# Nanobody design against the toxin RelE

The target is the addiction module toxin RelE from the Microgenomates group.

Target sequence: MEKFKVFVKKSAVKSLRKFPKQIQNKVQQAILKHLTTRPHIADGKHIKKLTDGYRLRVGDYRIFYYIETKKVIVTAIERRTSTTY

Starting nanobody, numbered sequentially rather than by an antibody scheme: EVQLVESGGGVVQPGRSLRLSCAASGFTIRDYNMHWVRQAPGKGLEWIGNIWSDGSTNYNPSLKSLVTISRDDSTNTLYLQMNSLRAEDTAIYYCARGLGPGSDIIYEDDDPDYWGKGTLVTVSS

The two are predicted to dock like this:
Amino acid sequence: MEKFKVFVKKSAVKSLRKFPKQIQNKVQQAILKHLTTRPHIADGKHIKKLTDGYRLRVGDYRIFYYIETKKVIVTAIERRTSTTY
Amino acid sequence: EVQLVESGGGVVQPGRSLRLSCAASGFTIRDYNMHWVRQAPGKGLEWIGNIWSDGSTNYNPSLKSLVTISRDDSTNTLYLQMNSLRAEDTAIYYCARGLGPGSDIIYEDDDPDYWGKGTLVTVSS
Repeated sequence: MEKFKVFVKKSAVKSLRKFPKQIQNKVQQAILKHLTTRPHIADGKHIKKLTDGYRLRVGDYRIFYYIETKKVIVTAIERRTSTTY
Repeated sequence: EVQLVESGGGVVQPGRSLRLSCAASGFTIRDYNMHWVRQAPGKGLEWIGNIWSDGSTNYNPSLKSLVTISRDDSTNTLYLQMNSLRAEDTAIYYCARGLGPGSDIIYEDDDPDYWGKGTLVTVSS
């Protein structure tokens, strides 16, 4: 199983720190579970492939990232409460 | 209620070693990226290093040979070992909690969210 390093960009870190601590923990555990091992596998539930990257779903939250070789670059973390996805 | 309480500071002679402790309560220290930071008189904050959940460490390059960060998960305590102390090491030393968990996840500009009150180390003959 291939292992990836996850780099969380400054803007995503700032967003993450604004969320409740419970959510921060959930997001971090999801990143560890999914993005270090299979960031490129769109499974229809957790990970969705987008035009310019990927999105990991964690409850009402979305983690946006792209992949460079063995690195995952998280560029944004956002809360979504109503979406048509 | 998250608390961090540093101890082990005091007056120490140059050339000596000193180990600082940081007792954590209200959270499990292993689950977080933990930092040591110091502030010398009249100076800004200087990052010393951190320890991630898997025990791996990263250090300020200018201090790397002088310090060691460790953690005892059974006592929920963070440690800073300092060797060959010099007058310029006189400072208030803080432990601080960053984002966790850390070894496979690198957080750009990981600013700590909880800080201890600090413990003063004075290196003087």

All structures and binding outcomes here are computed predictions, with no experimental measurements behind them.

## CDR3 along the target's strand and helices

Problem: The starting binder is the first reference. Its Y107 touches target V8, V13 and Q28, its E108 pairs with the V8 backbone and forms a salt bridge with K9, and its D111 backbone hydrogen-bonds to R17. Suppose Y107->A + E108->Q + D111->Q were introduced. What would happen to binding?

Solution: It would probably weaken, so the reference stays. The mutant cannot be placed reliably on the target. Losing an aromatic ring and negative charge beside a basic surface may both contribute.

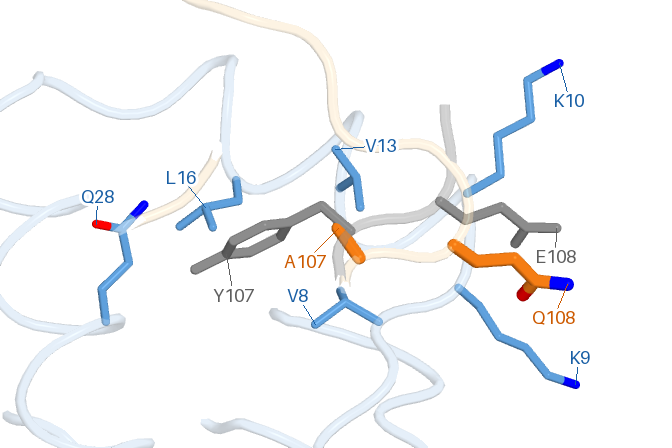
Binder changes E108->Q + Y107->A, with old side chains in gray, new ones in orange, and target residues including V8, K9, K10 and V13 in blue. In every panel, a dashed line is a polar contact in that particular model; the discussion ignores those that don't recur across predictions.

Problem: Binder L99 rests against target L16 and R17, while binder D111 bonds to R17 through its backbone and D113 pairs with target K21. How would L99->Y + D111->V + D113->T alter engagement?

Solution: Predicted engagement weakens, and the changes are dropped. No dependable bound structure emerges, so crowding by tyrosine and loss of charge attraction are only possible causes.

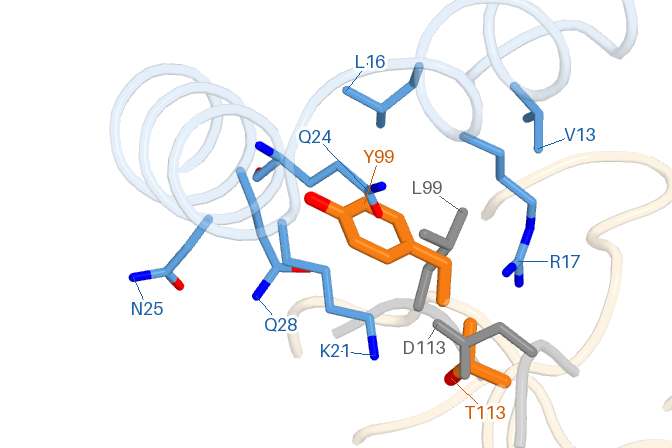
Binder L99->Y + D113->T with target L16, R17, K21 and Q28.

Problem: Binder D104 forms salt bridges with target K3 and K5 and pairs backbone to backbone with V6. True or false: with D104->N, the binder is predicted to bind less well than the reference.

Solution: False; it is predicted to bind better and becomes the reference. N104 keeps the V6 bond and trades the salt bridges for a hydrogen bond to target E2. Binder I105 gains contact with target T36, while P101 and Y107 lose theirs with target Q28. Exposed salt bridges may contribute little here, and a neutral amide may sit more comfortably near the acidic E2.

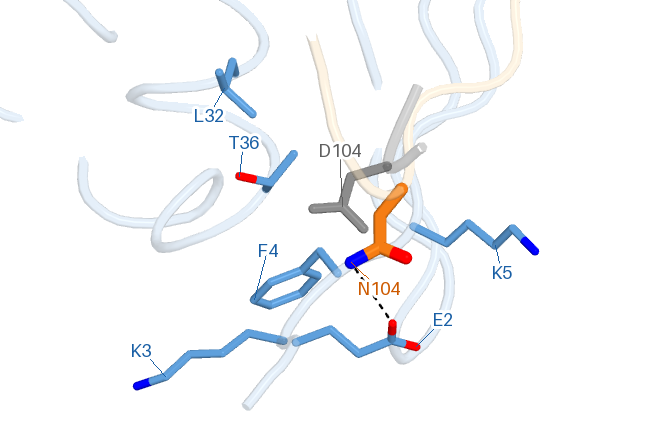
Binder D104->N with target E2, K3 and K5.

## The strand edge and its hydrophobic neighbors

Problem: Binder I105 nestles among target V6, I31, L32 and T36. Suppose I105->L were introduced. What would happen to binding?

Solution: It would probably weaken sharply, so isoleucine stays. The mutant has no reliable placement. Since leucine matches isoleucine in size and is also hydrophobic, shape is the likely issue: branching at the beta carbon suits an extended strand and may fit this patch better.

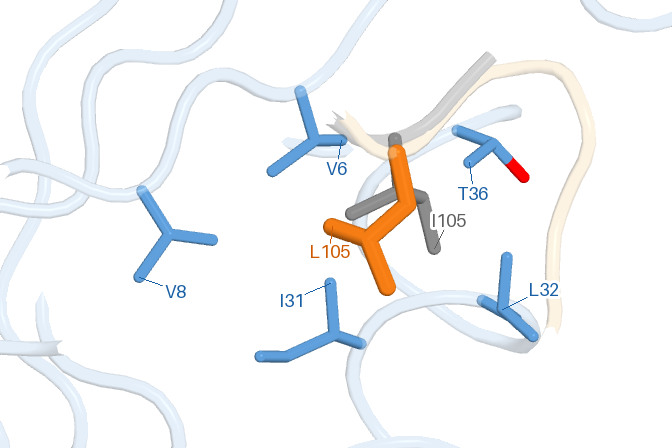
Binder I105->L with target V6, I31, L32 and T36.

Problem: Binder I105 occupies that same patch, Y107 touches target V8 and V13, and D110 forms a salt bridge with target R17. How would I105->L + Y107->A + D110->S alter engagement?

Solution: Modelled engagement falls greatly, and the reference holds. No trustworthy complex is found. The leucine could account for this by itself, so the cost of removing the ring or the acid is unknown.

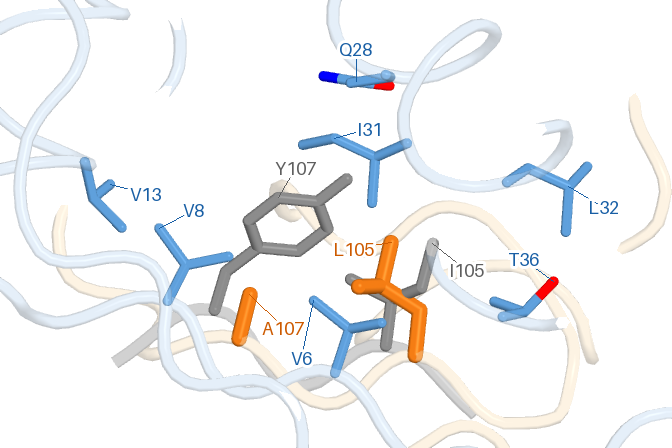
Binder I105->L + Y107->A with target V6, V8, V13 and I31.

Problem: Binder S103 grazes target L32 and T36, while binder I106 lies against F7 and pairs with the backbones of V6 and V8. True or false: S103->P + I106->Y lowers predicted binding.

Solution: False; predicted binding improves, and both changes carry forward. Y106 keeps the old contacts and adds target K5, while P103 still only grazes the surface. Binder P101 now meets target Q29, and binder D54 loses a salt bridge to K5. The ring may cover the strand more fully and proline may stiffen the loop, but their effects cannot be separated.

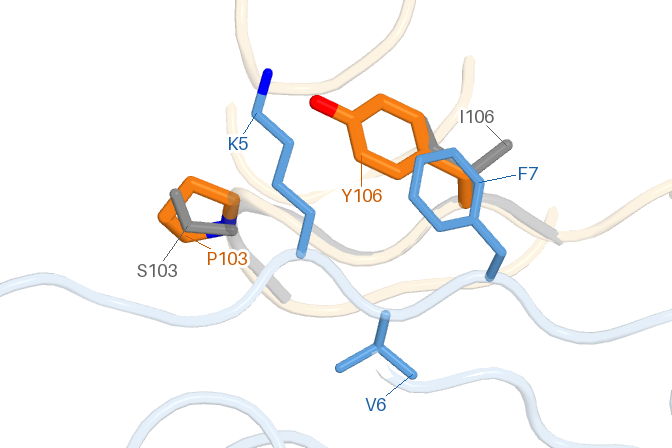
Binder I106->Y + S103->P with target K5, V6 and F7.

Problem: Binder N104 pairs with the target's V6 backbone, and Y106 covers target K5 and F7. Suppose N104->D + Y106->E were introduced. What would happen to binding?

Solution: It would likely be much weaker, and neither change is kept. D104 regains a salt bridge with target K3, but E106 does not cover K5. Binder L99, P101 and I105 also lose contact with target L16, Q29 and T36, respectively. Close packing seems to matter more here than matching the lysines' charge.

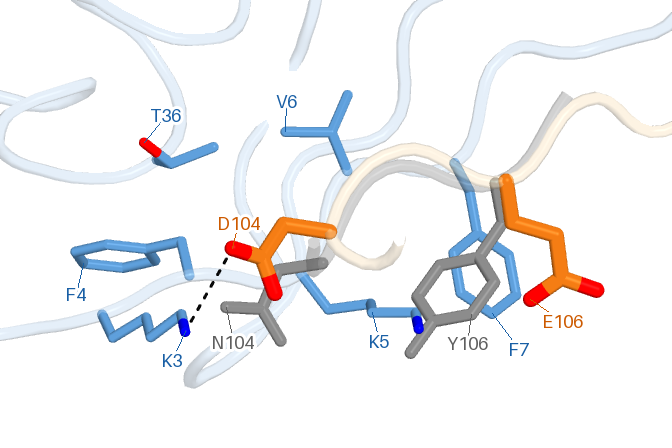
Binder Y106->E + N104->D with target K3, K5 and F7.

## Around target R17 and K21

Problem: Binder D111 hydrogen-bonds to target R17 through its backbone. How would D111->E alter engagement?

Solution: Predicted engagement is about the same, and the reference keeps D111. Glutamate makes the same backbone bond and carries the same charge, which probably explains why its extra length matters little.

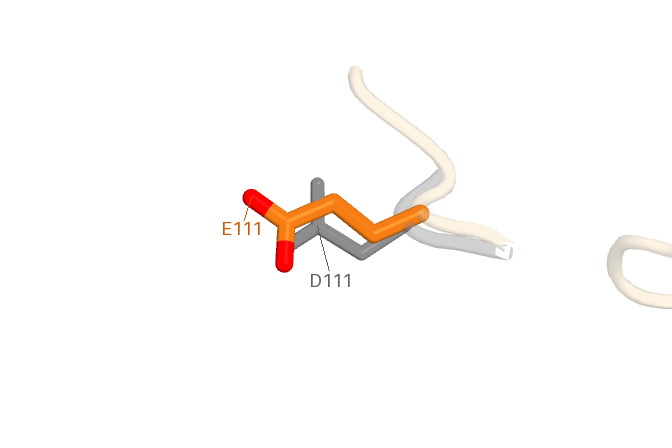
Binder D111->E, with no target residue near enough to be drawn.

Problem: In the reference, binder D113 lies against target R17 and forms salt bridges with R17 and K21, while binder Y114 only brushes K21. True or false: with D113->Q + Y114->E, the binder is expected to bind less well.

Solution: True; expected binding drops, and the mutant is set aside. Q113 still touches R17 but loses both salt bridges, while E114 forms one with K21. The relocated charge apparently cannot replace an acid that reaches both basic residues, though losing the tyrosine may also count.

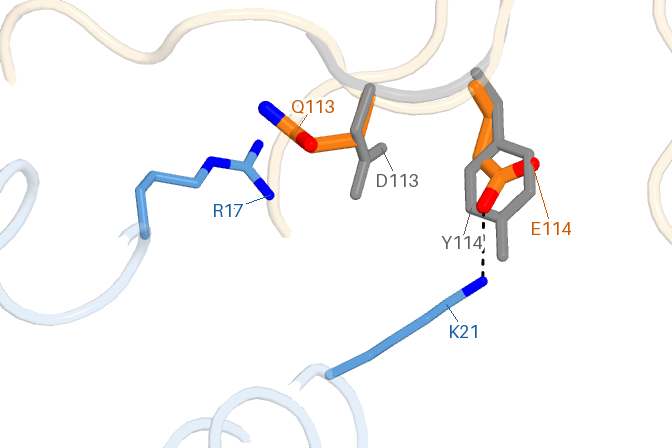
Binder D113->Q + Y114->E with target R17 and K21.

## Across the CDR3 footprint

Problem: Binder P103 skims target L32 and T36, Y106 covers target K5 and F7, and D113 bridges target R17 and K21. Suppose P103->F + Y106->V + D113->E were introduced. What would happen to binding?

Solution: It would probably weaken, leaving the reference in place. F103 gains no firm contact, V106 loses K5, and E113 keeps both salt bridges but packs less against R17. Reduced strand coverage or a looser loop could be responsible.

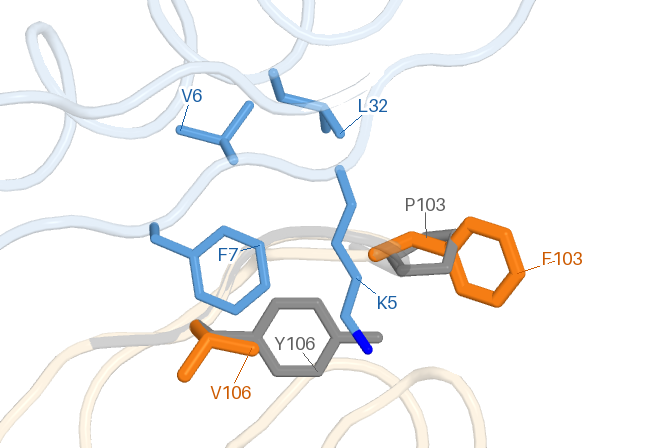
Binder Y106->V + P103->F with target K5, F7 and L32.

Problem: The backbone of binder G100 hydrogen-bonds to target Q28, and binder D109 lies against target K10 in a salt bridge. How would G100->R + D109->L alter engagement?

Solution: Computed engagement weakens greatly, and the pair is discarded. No convincing bound arrangement appears. Removing the partner of K10 while adding positive charge may suit this basic target poorly, but the mutant does not show which change matters.

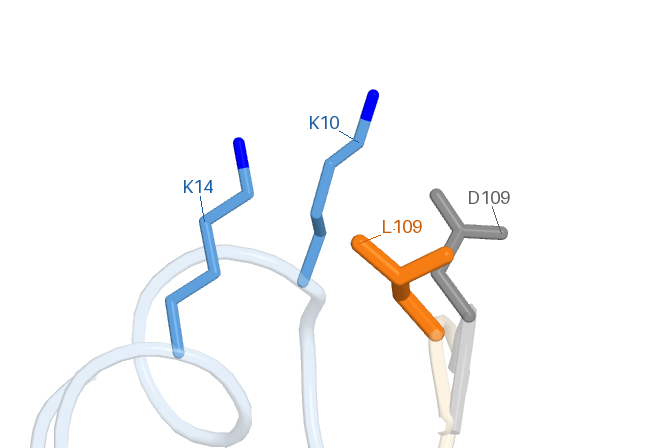
Binder D109->L with target K10 and K14.

Problem: Binder P112 makes only glancing contact with target R17, and D113 pairs with target R17 and K21. True or false: P112->S + D113->Y lowers predicted binding.

Solution: True, and the predicted loss is large, so the reference stands. The mutant's position on the target is uncertain. Tyrosine cannot form the salt bridges, and serine may relax a bend that proline holds.

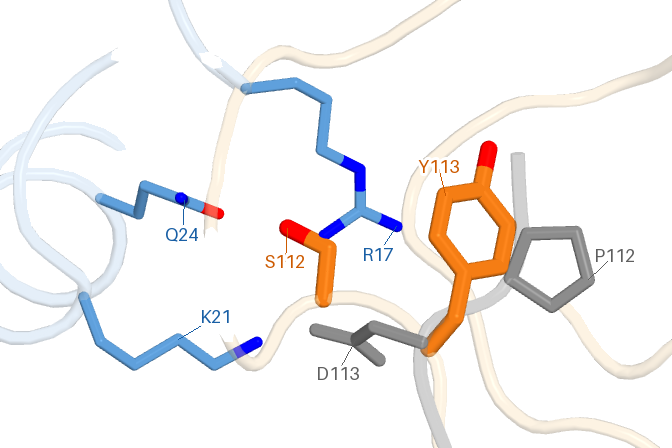
Binder D113->Y + P112->S, with the mutant overlaid on the earlier design's pose near target R17, K21 and Q24.

Problem: Binder G100 bonds to target Q28 through its backbone, and Y106 rests on target K5 and F7. Suppose G100->H + Y106->L were introduced. What would happen to binding?

Solution: It would likely weaken a great deal, and neither change survives. H100 keeps the bond and also presses against Q28, which gains a hydrogen bond from binder Y107. However, L106 loses K5, binder P101 leaves target Q29, and binder E108 loses its salt bridge to target K9. The gains at Q28 seem unable to offset these losses.

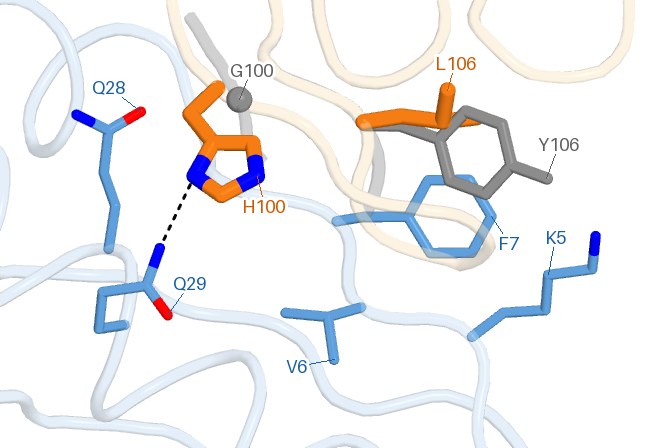
Binder Y106->L + G100->H with target K5, F7, Q28 and Q29.

Problem: Binder G100 bonds to target Q28, while E108 and D109 form salt bridges with target K9 and K10, respectively. How would G100->T + E108->Q + D109->L alter engagement?

Solution: Predicted engagement is far weaker, and the reference is unchanged. There is no reliable complex to inspect. Stripping both lysines of their acidic partners is a plausible cause, although threonine could also strain the loop.

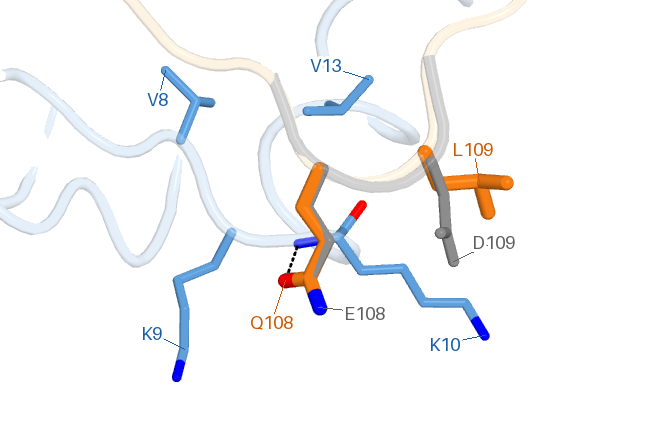
Binder E108->Q + D109->L with target V8, K9, K10 and V13.

Problem: Binder P101 touches target Q28 and Q29, and N104 pairs with the target's V6 backbone. True or false: with P101->Y + N104->D, the binder is expected to bind less well than the reference.

Solution: True; it is predicted to bind less well and is not kept. Y101 adds contact with target N25, and D104 lies against target K5 in a salt bridge. These added contacts do not explain the decline, though it agrees with the earlier preference for asparagine at 104.

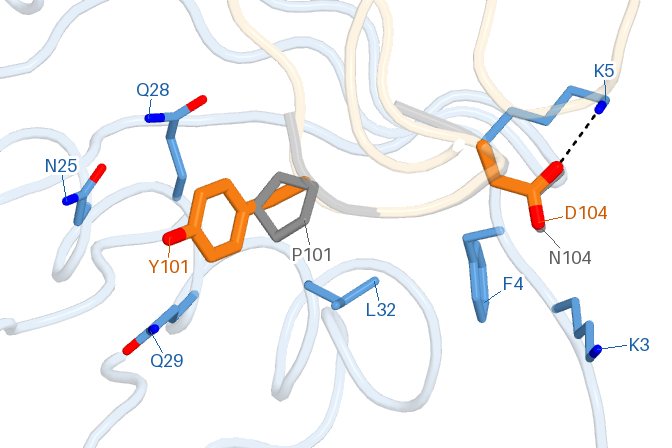
Binder N104->D + P101->Y with target K5, N25, Q28 and Q29.

## The helix-facing residues and neighboring loops

Problem: Binder G100 and D111 make backbone hydrogen bonds to target Q28 and R17, and I105 contacts target V6, I31, L32 and T36. Suppose G100->R + I105->V + D111->E were introduced. What would happen to binding?

Solution: It would likely improve, and this mutant becomes the reference. Both backbone bonds persist, and V105 keeps all its neighbors except T36. Binder P103 settles onto target L32 and Y107 reaches target L16, while P101 leaves target Q29. Valine, smaller but still beta-branched, may let the loop seat better, though no change is isolated here. Arginine's acceptance at 100 suggests that D109->L drove the earlier loss with G100->R.

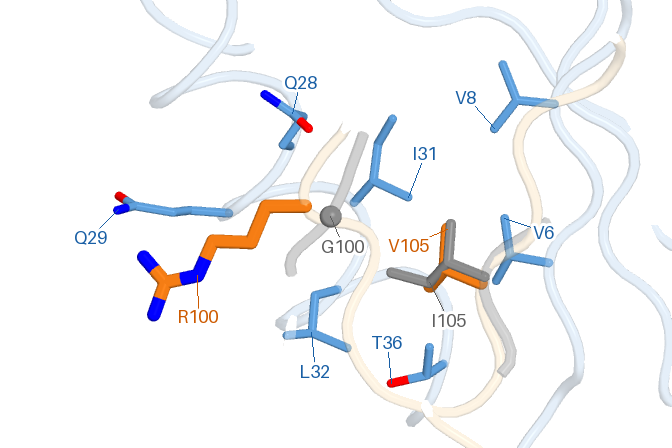
Binder I105->V + G100->R with target V6, Q28, I31 and L32.

Problem: Binder S56, in CDR2, has no consistent target contact, and D113 lies against target R17 while bridging it and K21. How would S56->N + D113->E alter engagement?

Solution: Predicted engagement strengthens, and both changes enter the reference. N56 makes no lasting contact either, and E113 keeps the same partners, so the contacts do not explain the gain. Glutamate's longer reach might help, but it also appeared in a mutant predicted to be weaker.

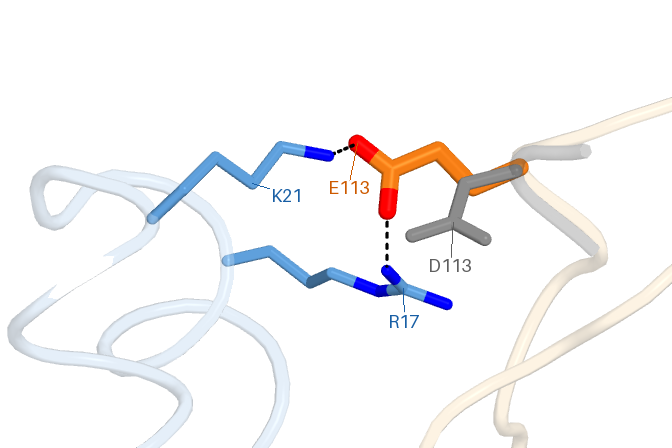
Binder D113->E with target R17 and K21.

Problem: Binder I29, in CDR1, makes no persistent target contact, and G102 just brushes target L32. True or false: I29->F + G102->I lowers predicted binding.

Solution: True; predicted binding falls steeply, and the reference remains. The mutant cannot be positioned with confidence. Isoleucine may disrupt a turn that needs glycine's flexibility, or phenylalanine may disturb the nanobody's own packing.

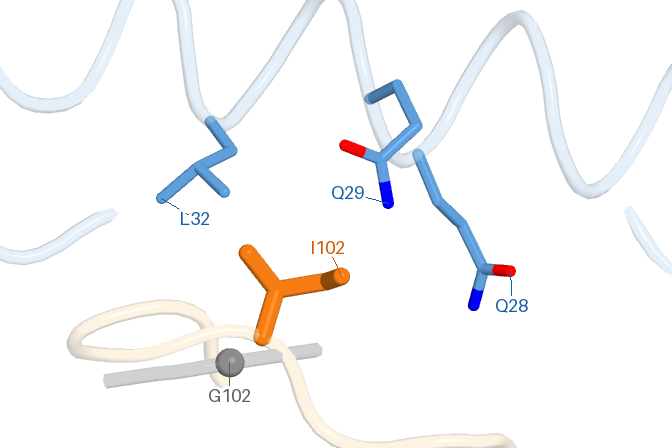
Binder G102->I with target Q28, Q29 and L32.

## The whole interface

The best design carries S56->N + G100->R + S103->P + D104->N + I105->V + I106->Y + D111->E + D113->E. It is predicted to bind far better than the start, with moderate confidence in its modelled interface.

Final sequence: EVQLVESGGGVVQPGRSLRLSCAASGFTIRDYNMHWVRQAPGKGLEWIGNIWSDGNTNYNPSLKSLVTISRDDSTNTLYLQMNSLRAEDTAIYYCARGLRPGPNVYYEDDEPEYWGKGTLVTVSS

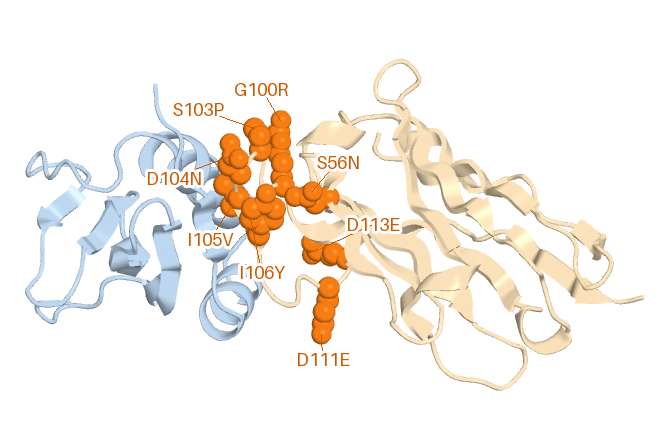
The final complex, with the target in pale blue, the binder in pale orange and side chains that differ from the start as orange spheres.

The predictions favor a CDR3 that runs alongside the target's strand, with binder positions 104, 106 and 108 pairing with the backbones of target V6 and V8. They prefer neutral asparagine at 104, a beta-branched hydrophobic residue at 105 against target V6, I31 and L32, and tyrosine at 106 over target K5 and F7. Binder L99, P103 and Y107 add packing against the helices.

Further along, they favor acids at binder 108, 109, 110 and 113, facing target K9, K10, R17 and K21, although this evidence comes from combined changes. Binder positions 100 and 111 bond through their backbones and allow some side-chain variation.

The predictions argue against leucine at 105 and aspartate at 104. Less directly, they disfavor smaller side chains at 106 or 107, bulk at 102, and removal of the paired acids. Negative charge appears useful from 108 to 113, whereas positions 104 to 106 seem to need neutral side chains that fit closely.